# Interface replacements in a minibinder against a DsrE family protein

The target was a DsrE family protein from Sporomusaceae.

Target sequence: MLKAVLHVDEPIKWQLTLANTENLIADVGLENVTLEIIANAAAVKIFGSTESEVASVIEKMKELSNHNVKIIACRNALRANAINEDTLPSYITVVPAGITRIIKKQSEGYSYVKP

Starting binder sequence: SRLKRNASPEEKAEVRRQIDELVEEVRSGRMSELTFELKLGEDYSGYHAVRELRRDILAAQAAVQ

Every structure and binding effect here was predicted by computer, and none was measured.

## Candidate 1: K39Q+E42I

In the binder's second helix, Lys39 formed a salt bridge with target Glu53, while Glu42 lay against target Gln15, close to the like charge of Glu53. Predicted affinity fell, and the starting design remained the current lead. Ile42 still met Gln15, but Gln39 hardly reached Glu53. Losing the salt bridge may have cost more than removing the repulsion gained.

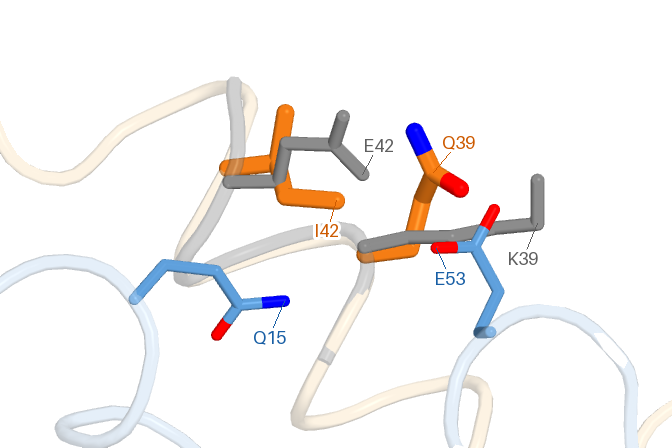
K39Q+E42I beside target Gln15 and Glu53, with old side chains gray, new ones orange and target residues blue. Dashes in these pictures mark polar contacts in a single prediction; some don't hold up in repeat predictions, and the text doesn't count them.

## Candidate 2: E37F+G41T

On the same helix, binder Glu37 rested on target Pro11 and Ile12 and hydrogen-bonded to the Ile12 backbone, while Gly41 grazed target Ile12 and Gln15. The pair was predicted to be very harmful, leaving no reliable binding pose. The lost hydrogen bond or added bulk at either position could have been responsible.

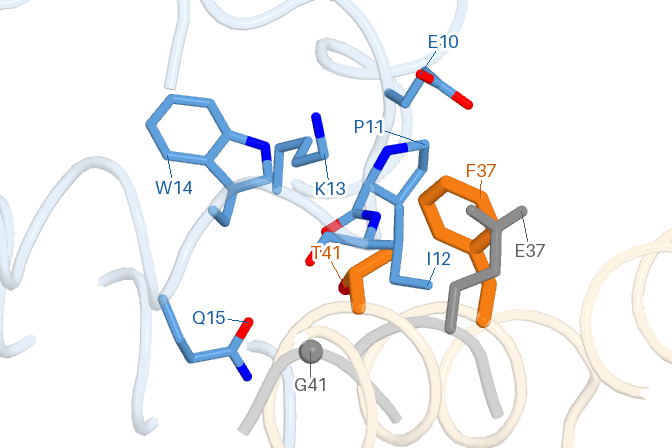
E37F+G41T overlaid on the earlier pose, with target Glu10 through Gln15.

## Candidate 3: L40K+E42Q+R51A

Binder Leu40 touched target Ile12, Glu42 touched target Gln15, and Arg51, in the third helix, had no steady partner. Predicted affinity fell steeply, and the binder could not be placed with confidence. A charged lysine beside nonpolar Ile12 was one plausible cause among the three.

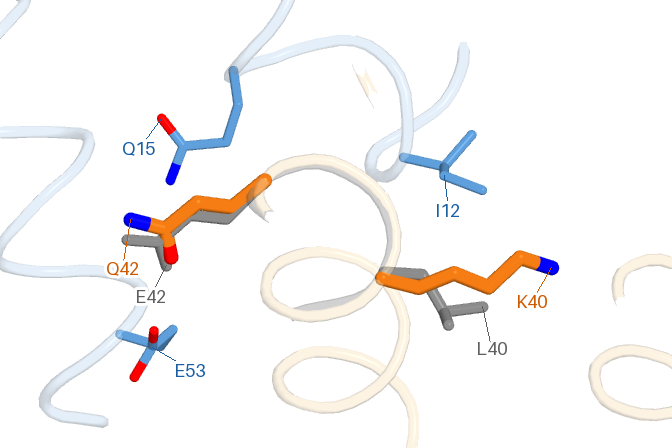
L40K and E42Q near target Ile12, Gln15 and Glu53.

## Candidate 4: E37L+R51P

These replacements changed binder Glu37, on target Pro11 and Ile12, and Arg51, which lacked a lasting target contact. Together they were predicted to be helpful, and the candidate became the current lead.

Leu37 kept both packing partners without the hydrogen bond, and Pro51 had no steady contact. Binder Gln61 gained packing on target Ile12, while binder Arg54 lost its salt bridge to target Glu10. Leucine may have suited the nonpolar patch, or proline may have adjusted the third helix.

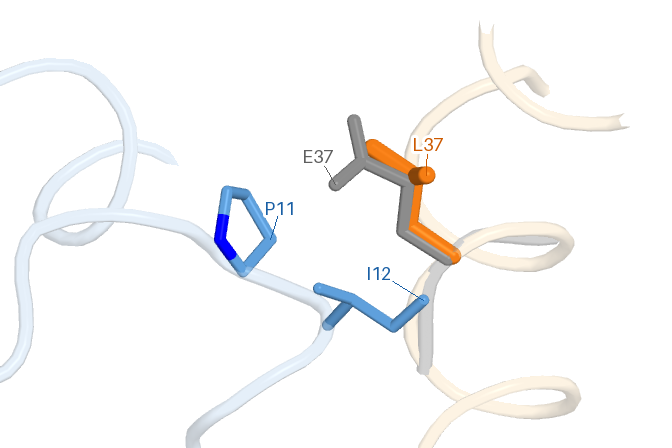
E37L against target Pro11 and Ile12.

## Candidate 5: G41T+E42S

In the current lead, binder Gly41 brushed target Ile12 and Gln15, and Glu42 only just reached Gln15. Replacing both was predicted to be strongly harmful, and no dependable pose emerged. Threonine had now twice accompanied this result, hinting at limited room at position 41.

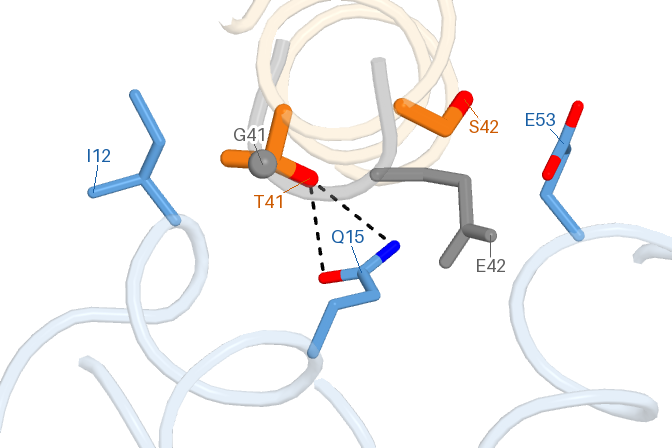
G41T+E42S with target Ile12, Gln15 and Glu53.

## Candidate 6: L37I+G41E

Binder Leu37 covered target Pro11 and Ile12, one helical turn from Gly41 and its faint contacts with Ile12 and Gln15. Predicted affinity fell sharply, with the pose unresolved. Isoleucine changed the side chain's branching, but fitting a charged glutamate into glycine's space seemed the greater disturbance.

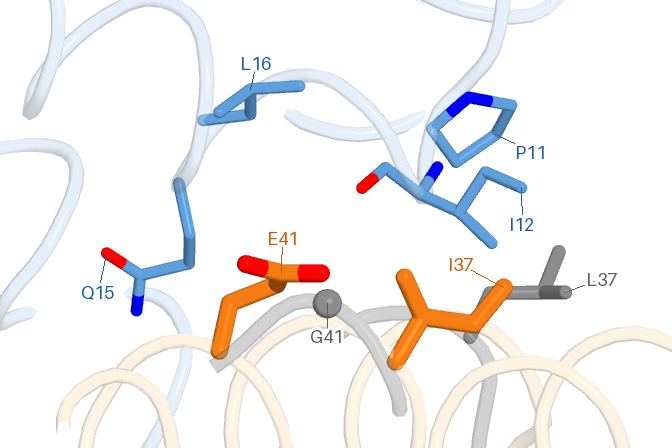
L37I+G41E near target Pro11, Ile12, Gln15 and Leu16.

## Candidate 7: L34F+G41K

Binder Leu34 nestled among target Pro11, Lys45, Ile46 and Val54, whereas Gly41 scarcely met Ile12 and Gln15. This combination was predicted to be very harmful and gave no trustworthy complex. The aromatic ring may have fitted the leucine site poorly, or lysine may have crowded the helix away from the target.

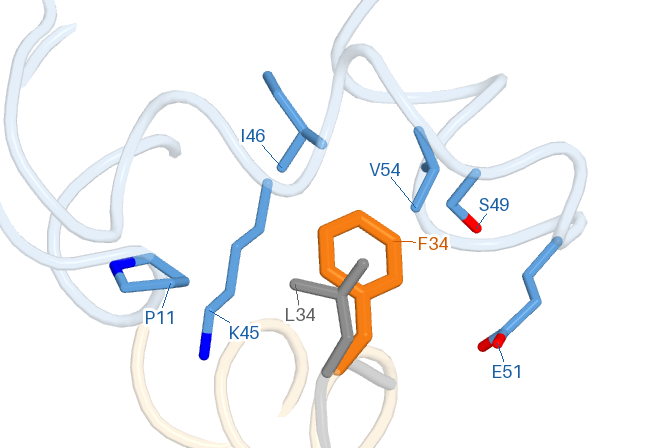
L34F overlaid on the earlier pose, among target Pro11, Lys45, Ile46, Ser49, Glu51 and Val54.

## Candidate 8: L38F+L40V

Binder Leu38 lay against target Ile46, Glu53, Val54 and Val57, and its backbone hydrogen-bonded to Gln15. Leu40 leaned on target Ile12. A large fall in predicted affinity followed, with no settled pose. Both new residues were hydrophobic, so shape or valine's weaker preference for helices probably mattered.

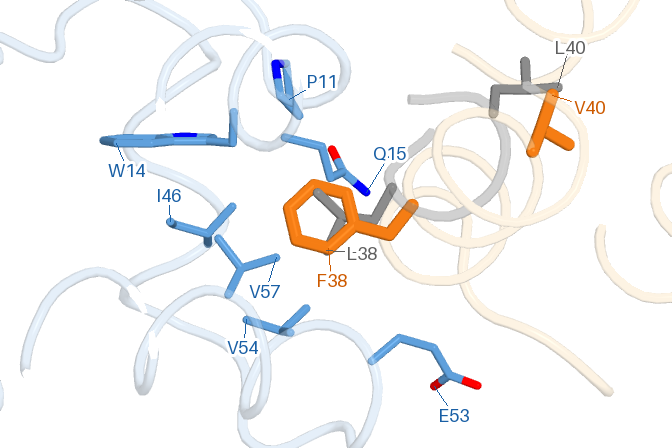
L38F+L40V with target Pro11, Trp14, Gln15, Ile46, Glu53, Val54 and Val57.

## Candidate 9: L34E+L37M+E42S

Binder Leu34 contacted target Pro11, Lys45, Ile46 and Val54, Leu37 contacted Pro11 and Ile12, and Glu42 skimmed Gln15. The trio was predicted to be severely harmful, leaving the binder's placement uncertain. Burying a carboxylate in the largely nonpolar Leu34 site would likely be costly, even near Lys45, although that replacement was not isolated.

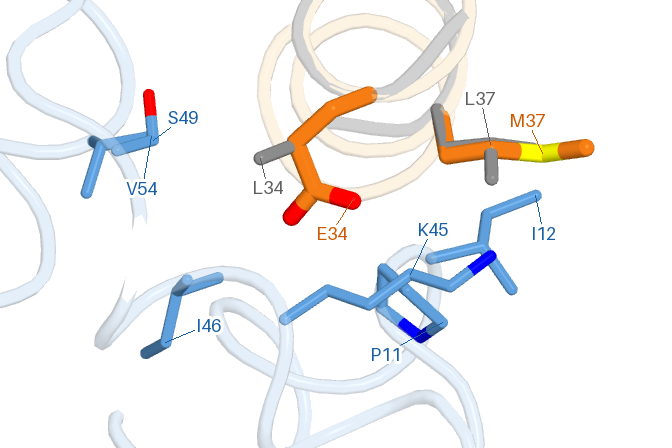
L34E and L37M overlaid on the earlier pose, with target Pro11, Ile12, Lys45, Ile46, Ser49 and Val54.

## Candidate 10: L34V+G41L

This candidate shortened binder Leu34, in its site between target Pro11, Lys45, Ile46 and Val54, and enlarged Gly41, beside target Ile12 and Gln15. Predicted affinity fell a long way, and no convincing pose remained. Valine may have underfilled one space while leucine overfilled the other.

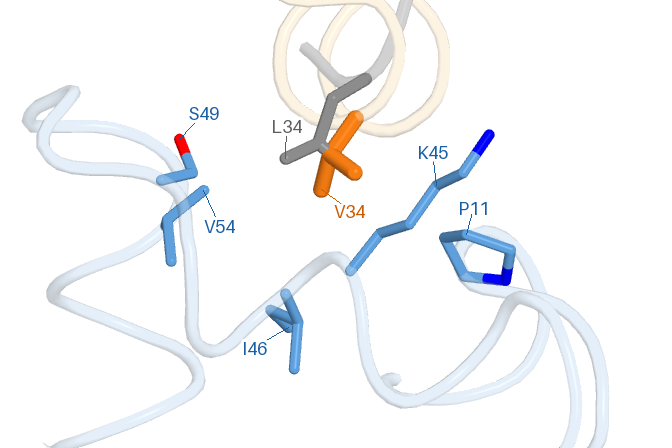
L34V among target Pro11, Lys45, Ile46, Ser49 and Val54.

## Candidate 11: T35Y+L37Q

Binder Thr35 had started out hydrogen-bonded to target Glu51 and resting on Glu53, while Leu37 sat on target Pro11 and Ile12. Predicted affinity rose, and both replacements joined the current lead.

Tyr35 packed on Glu53 without the hydrogen bond, and Gln37 kept leucine's partners, so position 37 did not appear to require a hydrophobic residue. Binder Tyr47 gained contact with target Ile12, and binder His48 hydrogen-bonded to target Lys13. Binder Leu38 lost target Glu53 and Val57, and binder Lys39 lost its packing on Glu53. The benefit may have come from the helix settling differently.

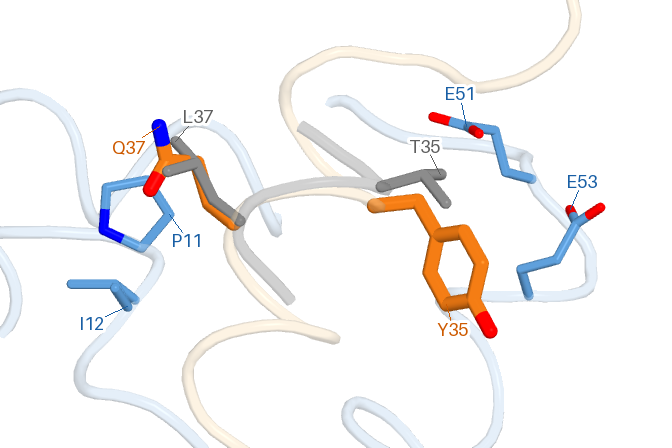
T35Y+L37Q beside target Pro11, Ile12, Glu51 and Glu53.

## Candidate 12: Y35V+E42D

Binder Tyr35 lay on target Glu53, and Glu42 on target Gln15. Shortening both was predicted to be very harmful, and the pose became unreliable. Aspartate kept the charge but has less reach and favors helices less than glutamate, which offered one possible explanation.

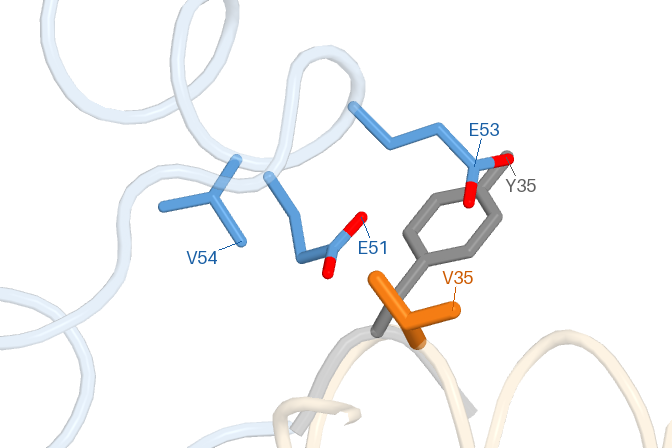
Y35V near target Glu51, Glu53 and Val54.

## Candidate 13: Y35R+Q37F+E42H

Binder Tyr35 touched target Glu53, Gln37 touched Pro11 and Ile12, and Glu42 touched Gln15. Predicted affinity fell markedly, though a pose survived.

All three new residues kept those partners, Arg35 added a salt bridge to Glu53, and binder His48 reached target Ile12. However, binder Leu38, Ser45 and Tyr47 lost their respective contacts with target Ile46, Leu16 and Ile12. The salt bridge apparently could not offset poorer nonpolar packing.

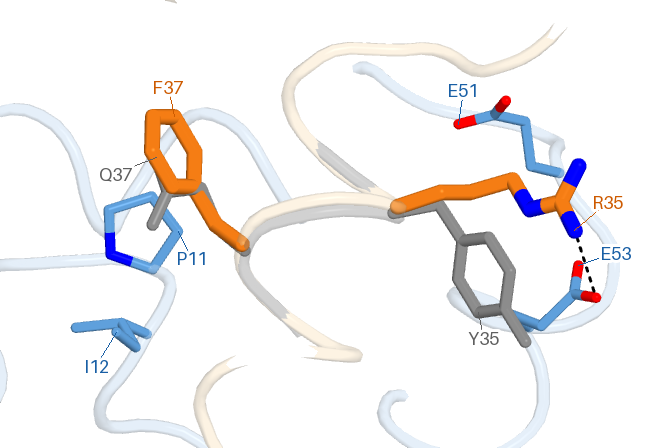
Y35R and Q37F with target Pro11, Ile12, Glu51 and Glu53.

## Candidate 14: R5A+E42D

Binder Arg5 sat in a loop with no steady target contact, and Glu42 rested on target Gln15. The pair was predicted to be highly harmful and yielded no credible pose. Suspicion fell on E42D, which was shared with candidate 12 and was the only interface replacement here, though an indirect effect of R5A remained possible.

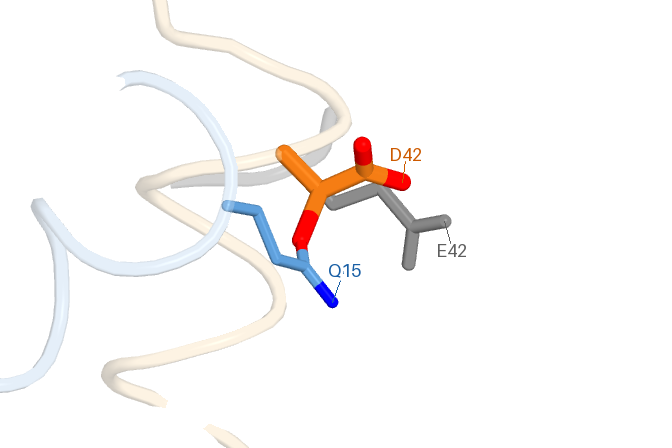
E42D beside target Gln15.

## Candidate 15: D20R+Y35V+G46R

Binder Tyr35 packed on target Glu53, while Asp20 in the first helix and Gly46 in the second had no steady target partners. These replacements were predicted to be helpful, and all three entered the current lead.

Val35 touched both Glu51 and Glu53, and neither arginine made a lasting contact. Binder Leu38 regained target Pro11 and Val57, and binder Tyr44 met target Lys13. Binder Gln37 and Tyr47 left target Ile12, and the hydrogen bond from binder His48 to Lys13 disappeared. Arg46 may have steadied the helix, or added positive charge may have suited the target's nearby glutamates. Valine's acceptance here further implicated E42D in candidate 12.

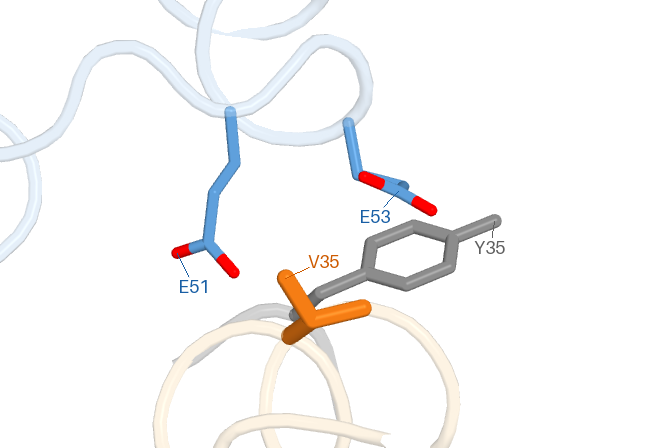
Y35V against target Glu51 and Glu53.

## Candidate 16: L34G+G41A

Binder Leu34 still occupied the site formed by target Pro11, Lys45, Ile46 and Val54, and Gly41 lightly touched Ile12 and Gln15. Predicted affinity fell heavily, with no assured pose, and the current lead stood. Glycine presumably emptied that site and loosened the helix, so whether position 41 could accept even alanine stayed unclear.

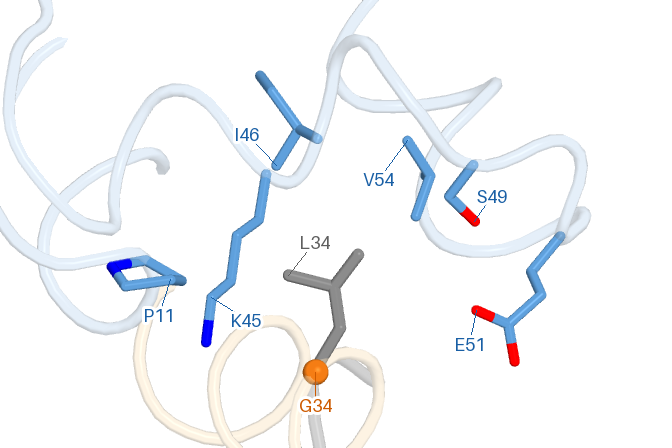
L34G overlaid on the earlier pose, among target Pro11, Lys45, Ile46, Ser49, Glu51 and Val54.

## The final design

Candidate 15 was the best overall, with a confidently modelled interface and predicted affinity far above that of the start. Its net replacements were D20R+T35V+E37Q+G46R+R51P.

Final binder sequence: SRLKRNASPEEKAEVRRQIRELVEEVRSGRMSELVFQLKLGEDYSRYHAVPELRRDILAAQAAVQ

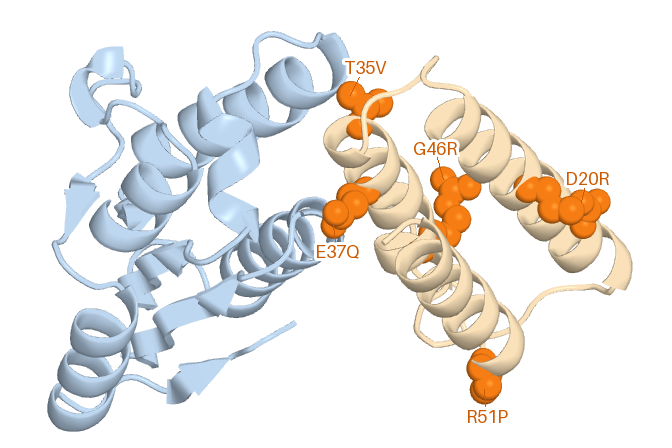
The final complex, with the target pale blue, the binder pale orange and side chains that differ from the start as orange spheres.

## What the predictions favor for this target

The predictions favored a helix anchored by two leucines: binder Leu34 against target Pro11, Lys45, Ile46 and Val54, and binder Leu38 against Pro11, Trp14, Ile46, Val54 and Val57, with a backbone hydrogen bond to Gln15. They also favored keeping binder Leu40 on target Ile12, Lys39 near Glu53, Glu42 on Gln15 and glycine at position 41.

Around this core, binder Ser32 hydrogen-bonded to target Glu51, binder Tyr44, Ser45 and His48 covered target Leu16, and binder Gln61 engaged target Glu10 and Ile12. Binder positions 35 and 37 were more flexible: uncharged tyrosine or valine at 35, and leucine or glutamine at 37, appeared in improved designs.

Since replacements always came in groups, the cautions apply to combinations. The predictions argued against resizing or charging the leucines at 34, 38 and 40, adding a side chain at 41, shortening Glu42 to aspartate or serine, and gaining a salt bridge at the expense of nonpolar packing.